# A minibinder against a BFN domain-containing protein

The starting design is a 71-residue minibinder that lays one strand alongside a strand of its target, a BFN domain-containing protein, and sets a long helix between the target's sheet and C-terminal tail. All structures and outcomes here are computed predictions, and none comes from an experiment.

Target sequence: MLIEMKVEGLLFDPRSGMYILLLQQVDGEETLPIWIGKPEADSIALALGKVLTPRPLTHDLIKNILDELEVRITKVVITDLIDNTYYALIYTHDGIREKTIDSRPSDAVAIALRVQAPIFVEEGIFELRKADELEEWLKNLKPEDFGNIM

Starting binder sequence: MKKRFDTLEEALQGFDDWVEEHGDDGVDALIYETEEGEFYLVVFPREWYRNPDAFAVRLLIILKEWIRRNQ

A model of the two together, with the target as the first chain:
Amino acid sequence: MLIEMKVEGLLFDPRSGMYILLLQQVDGEETLPIWIGKPEADSIALALGKVLTPRPLTHDLIKNILDELEVRITKVVITDLIDNTYYALIYTHDGIREKTIDSRPSDAVAIALRVQAPIFVEEGIFELRKADELEEWLKNLKPEDFGNIM
Amino acid sequence: MKKRFDTLEEALQGFDDWVEEHGDDGVDALIYETEEGEFYLVVFPREWYRNPDAFAVRLLIILKEWIRRNQ
């Protein structure tokens, strides 16, 4: 079963040097953090801010190529988590048949934002990530708790 | 969380400054980039980051609410 998601935001972790892409279930409580690299995070941030660049960046170029070939992206799906690596499929339709393209989630999301395609996660991924005792404690954190840290 | 920065590098310097003043024992940090290109530095006890995935999820929700309330 596919769960529709939206990009909730990006966090940078200075310890790891990686970004965390946060996906949030549309009208629900499920969330999915995905660790991604800086180039992909920058691309996603540009798309979220609807920033126009003077020249097409890589994800813009991919969109332009598909537009020129008259191939529509219908959705992207994060399908699997294997050995801490997320897998995604980009669904396309050329007017005749649907096809899928293997992709990193970061690239799939960056492209989906540019073409306004819906983003989905396979429901089973949330079962692989079920939280423990720590998650229950985290549900009780409030904005006030952070006022004492900085 | 109080410091808004114009660049990631300024936010990182902000964390370096915080560490120099308070020490880095027992803390971690995350930096949130808004759609407007603003950066927010969050410093927190390391034990809160035991499950980084769960913490990142909760932190972003809380941080967006904090920013909204303090605009």

On the binder's second strand, I31 forms a backbone hydrogen bond with target F12. Its third helix runs across target W35, P33, L22 and E8 and, with its second helix and third strand, cradles the tail around target L141 and F146.

## The sheet edge and the tail

What does E35P do in the loop after the binder's second strand?

It is expected to enhance affinity greatly, and this mutant becomes the best design so far. The glutamate lay against target L48, whereas the proline rests on target E8 and G9, and binder L30 and Y32 gain contact with target L11 and L22, respectively. Proline may stiffen the loop while removing a negative charge near the acidic target E8.

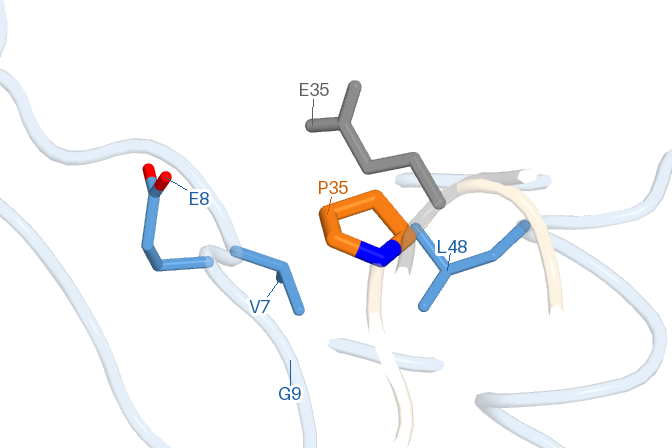
E35P near target E8, G9 and L48, with the old binder laid onto the new pose, the old side chain gray, the new one orange and target residues blue. Here and below, any dashes link polar atoms that lie close in one sampled model; the text goes by what most predictions agree on, which may be fewer bonds.

How does W18F+I62V fare?

The pair is predicted to be harmless but brings no gain, so it is dropped. In the first helix, W18 lay against target M150, while F18 only grazes target I149. In the third, V62 keeps the isoleucine's contacts with target P143 and F146 and trades L141 for K142, so a smaller hydrophobic residue seems adequate.

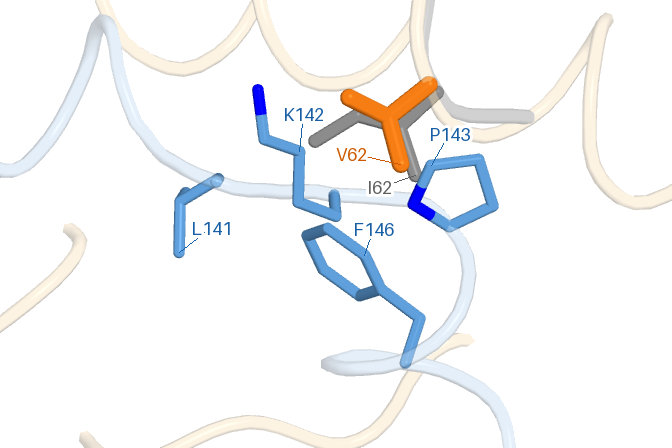
I62V among target L141, K142, P143 and F146.

What about P45D, on the third strand?

This change is expected to hurt badly. The proline sat against target I149, and the mutant cannot be placed reliably on the target. A charged aspartate probably suits that nonpolar neighbor poorly, and the backbone may also miss proline's rigidity.

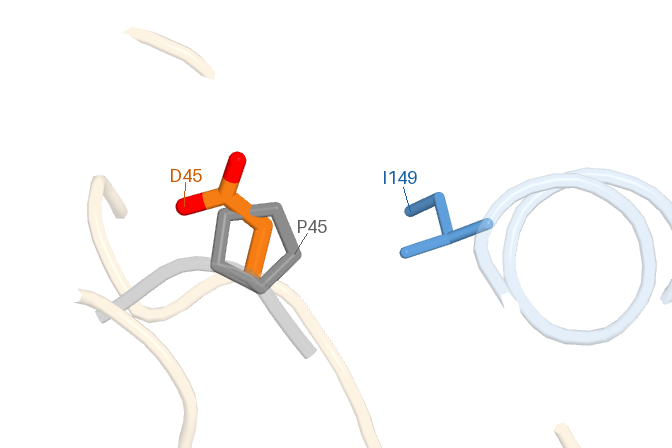
P45D beside target I149, with the mutant laid onto the earlier design's pose.

What happens with W18M?

The mutant is expected to be a much weaker binder. Methionine loses the tryptophan's contact with target M150 and finds no lasting replacement. Among other shifts, binder Y49 loses its hydrogen bond to target D13. Since phenylalanine also gave up M150 without apparent cost, an aromatic ring here may matter mainly for the binder's own core.

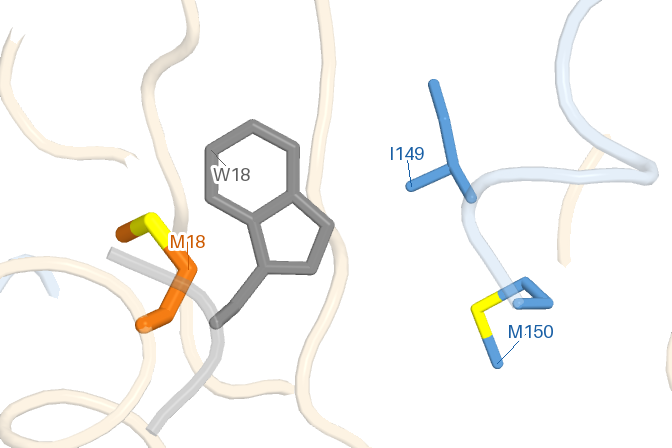
W18M near target I149 and M150.

How does I62E compare?

It is predicted to be very harmful. Glutamate still reaches target P143 and F146 but loses L141. The tolerated valine lost that contact too, so the likelier problem is a charge placed in a hydrophobic patch.

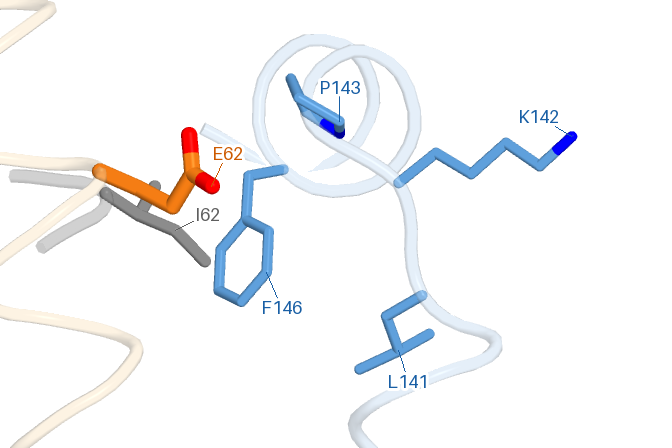
I62E with target L141, K142, P143 and F146.

What comes of V42F+R46E?

Together they are expected to reduce affinity sharply. On the third strand, F42 keeps the valine's contact with target F146 and adds M150. In the second helix, E46 turns a like-charge encounter with target R15 into a salt bridge. These favorable-looking contacts do not explain the result. The larger ring may crowd its surroundings, but neither change is tested alone.

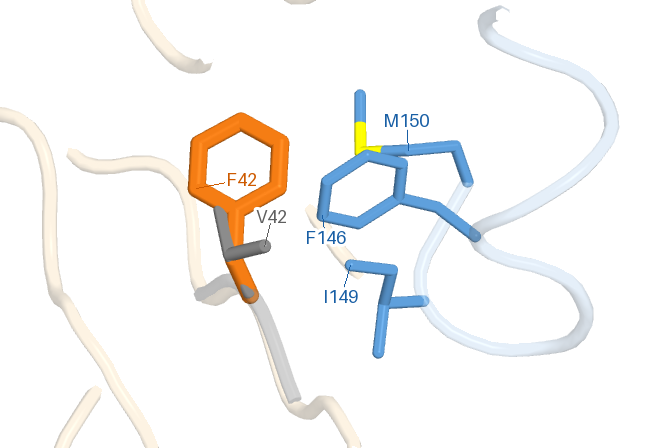
V42F beside target F146, I149 and M150.

And V43I, one position along the strand?

It is expected to leave affinity about where it was, and valine stays. The side chain's contact moves from target M150 to I149, apparently an even exchange of hydrophobic partners.

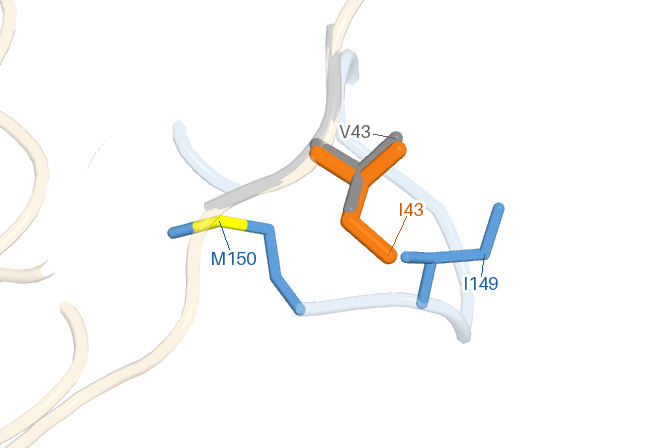
V43I next to target I149 and M150.

What is the effect of W48Y+R69E?

The combination is predicted to be neither helpful nor harmful, and is not kept. In the second helix, Y48 retains target W137 and L141 but gives up the tryptophan's reach to D145, F146 and I149. Near the end of the third helix, E69 loses the arginine's salt bridge to target E144. A smaller aromatic ring seems sufficient, and the bridge dispensable.

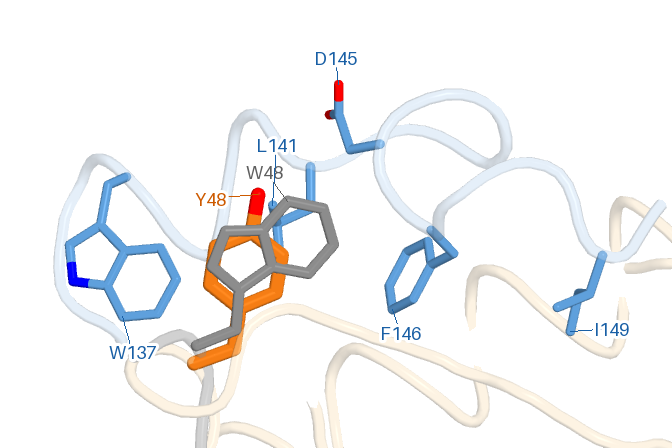
W48Y among target W137, L141, D145, F146 and I149.

What does W18F do by itself?

Predicted affinity hardly moves, so tryptophan remains. F18 again leaves target M150 and merely brushes I149. Set beside W18M, this supports the idea that the aromatic ring matters more than the target contact.

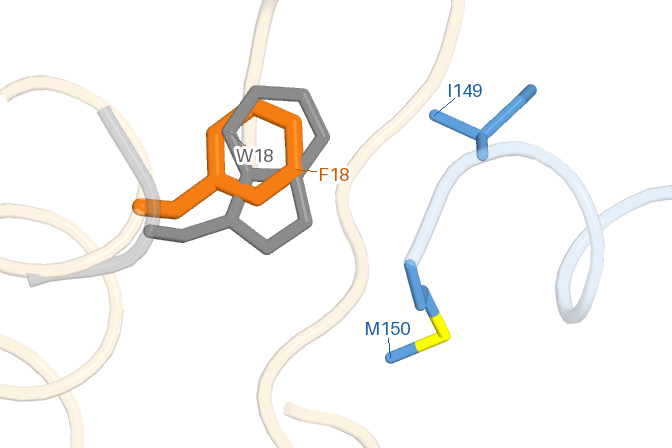
W18F near target I149 and M150.

## The binder's helices and the target's sheet

How does K64H play out on the third helix?

It is expected to reduce affinity. Lysine forms a salt bridge with target E8, whereas histidine stays in contact through a hydrogen bond. Being mostly uncharged, histidine probably makes a poorer partner for the carboxylate.

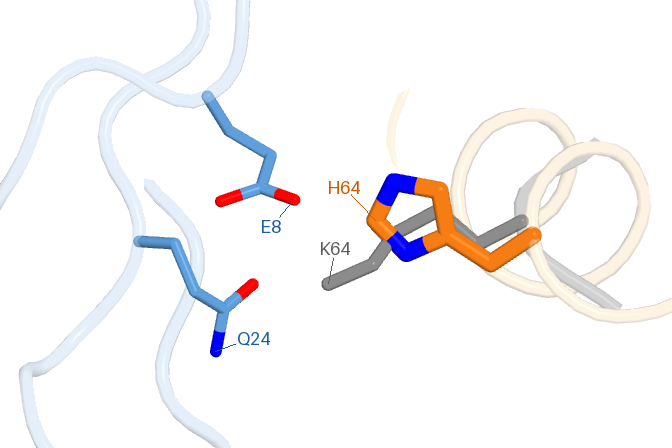
K64H with target E8 and Q24.

What follows from F44Y+A56Y?

This mutant is expected to be a far weaker binder. On the third strand, Y44 abandons the phenylalanine's contact with target F146 for a hydrogen bond to target R15. On the third helix, A56 only skimmed the sheet, while Y56 presses against target L11, I20 and W35 and hydrogen-bonds to D13, which loses its bond to binder Y49. Lost hydrophobic contact, crowding under the helix or both could be responsible.

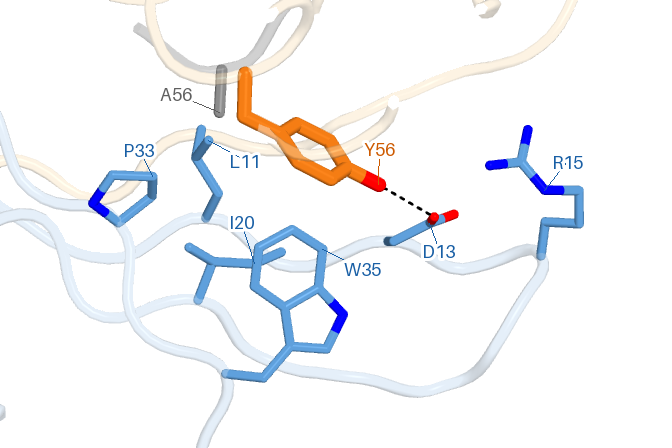
A56Y amid target L11, D13, I20 and W35.

Where does W48V+F55M lead?

The pair is expected to hurt a great deal. Of the tryptophan's broad contact with the tail, V48 keeps only target W137. On the third helix, M55 holds target L138 but loses F146, as does binder F44. Removing both rings plausibly loosens the cradle around the tail, though their shares cannot be separated.

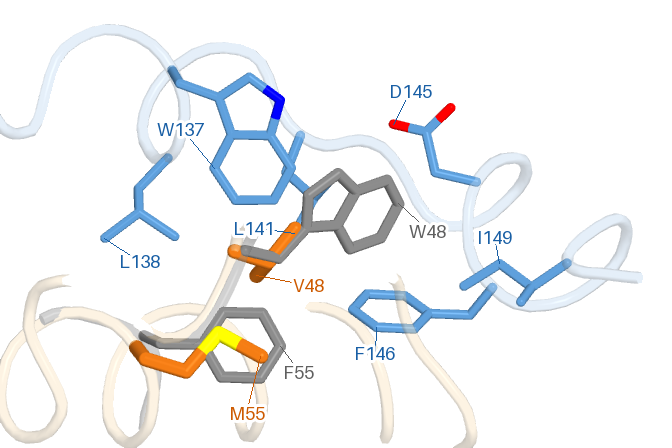
W48V+F55M with target W137, L138, L141 and F146.

What does F15W+D28N bring?

It is predicted to be helpful, and both changes join E35P in the best design so far. In the first helix, F15 had no stable target contact, but W15 reaches target P14, while binder L8 and L12 lose contact with target F12 and P14, respectively. On the second strand, N28 replaces a salt bridge to target R15 with a hydrogen bond. An indole against proline is often favorable, but either change could supply the gain.

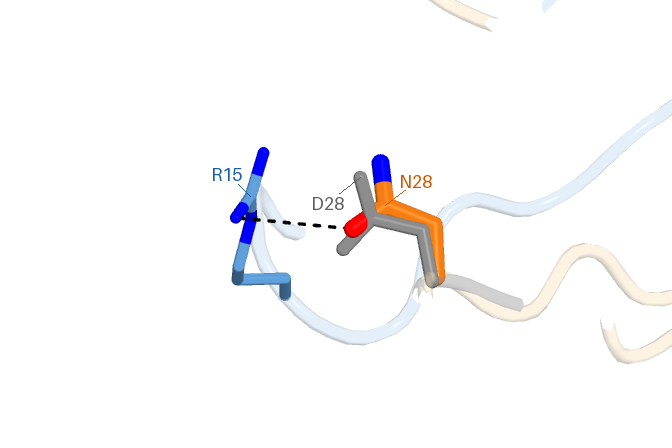
D28N beside target R15.

How does R46K+L60M compare with that design?

It is expected to be a weaker binder. K46 no longer sits close to the like-charged target R15, and M60, on the third helix, touches target E8 and L22 just as leucine did. Binder D53 loses a salt bridge to target R129, while binder D24 gains one to target R15. The contacts offer no clear cause.

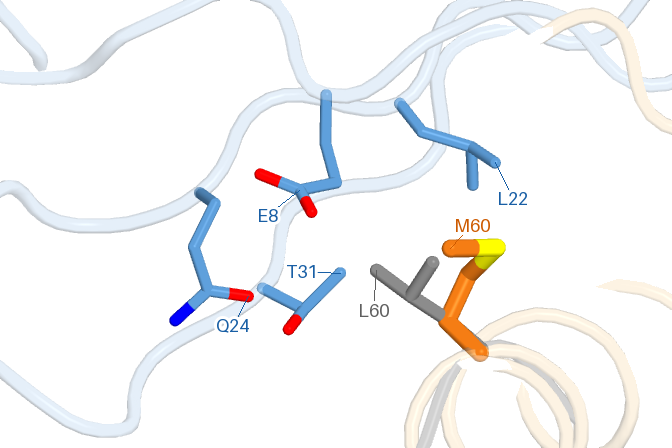
L60M near target E8, L22, Q24 and T31.

## The binder's termini and the target's tail

What happens with K2I, on the first strand?

The change is expected to enhance affinity and is carried into the best design so far. Lysine scarcely reached target M150, whereas isoleucine settles against target F146, and binder M1 gains a backbone hydrogen bond with that same residue. A hydrophobic, strand-favoring side chain probably helps hold the tail against this strand.

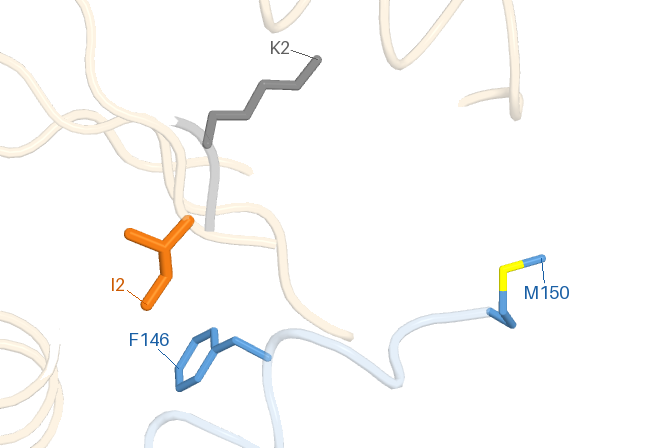
K2I with target F146 and M150.

And what about R69I?

It is predicted to be harmless, with no advantage, so arginine stays. Isoleucine loses the salt bridge to target E144 and makes no persistent contact of its own. As in the mutant carrying R69E, the bridge appears to contribute little.

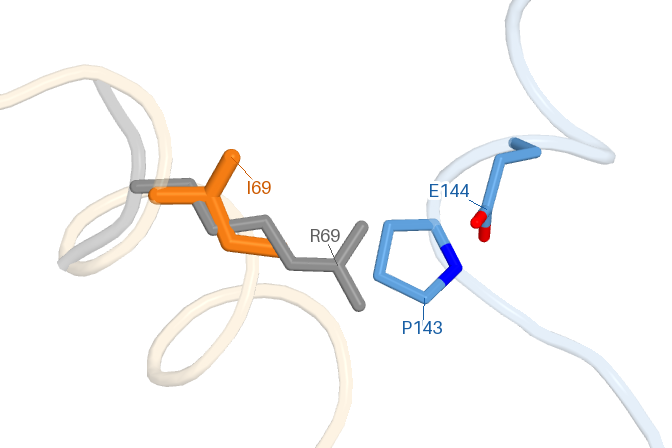
R69I near target P143 and E144.

## The whole interface

The best design overall carries K2I+F15W+D28N+E35P. Its interface is modelled with confidence, and it is expected to be a much stronger binder than the starting design.

Final binder sequence: MIKRFDTLEEALQGWDDWVEEHGDDGVNALIYETPEGEFYLVVFPREWYRNPDAFAVRLLIILKEWIRRNQ

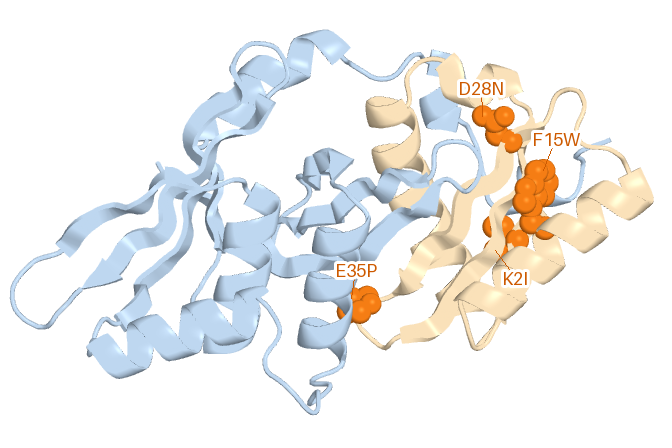
The final complex, with the target pale blue, the binder pale orange and the side chains that differ from the start as orange spheres.

What does this target want from a binder?

Along the target's sheet, the predictions favor a paired strand, with binder I31 and E33 bonded to the backbone of target F12 and L10, followed by proline at binder position 35. They also favor binder W15 and N28 together beside target P14 and R15, and a positive charge at binder position 64 facing target E8.

Around the tail, especially target F146, they favor a hydrophobic cradle: isoleucine at binder position 2, proline at 45, an aromatic ring at 48 and isoleucine or valine at 62, backed by an aromatic residue at 18. Binder position 43 accepts valine or isoleucine, and 69 is permissive.

The predictions argue against acidic residues at binder positions 45 and 62, methionine at 18 and histidine at 64. Less certainly, because those changes come in pairs, they favor avoiding large rings at 42 and 56 and keeping binder F44, R46, F55 and L60.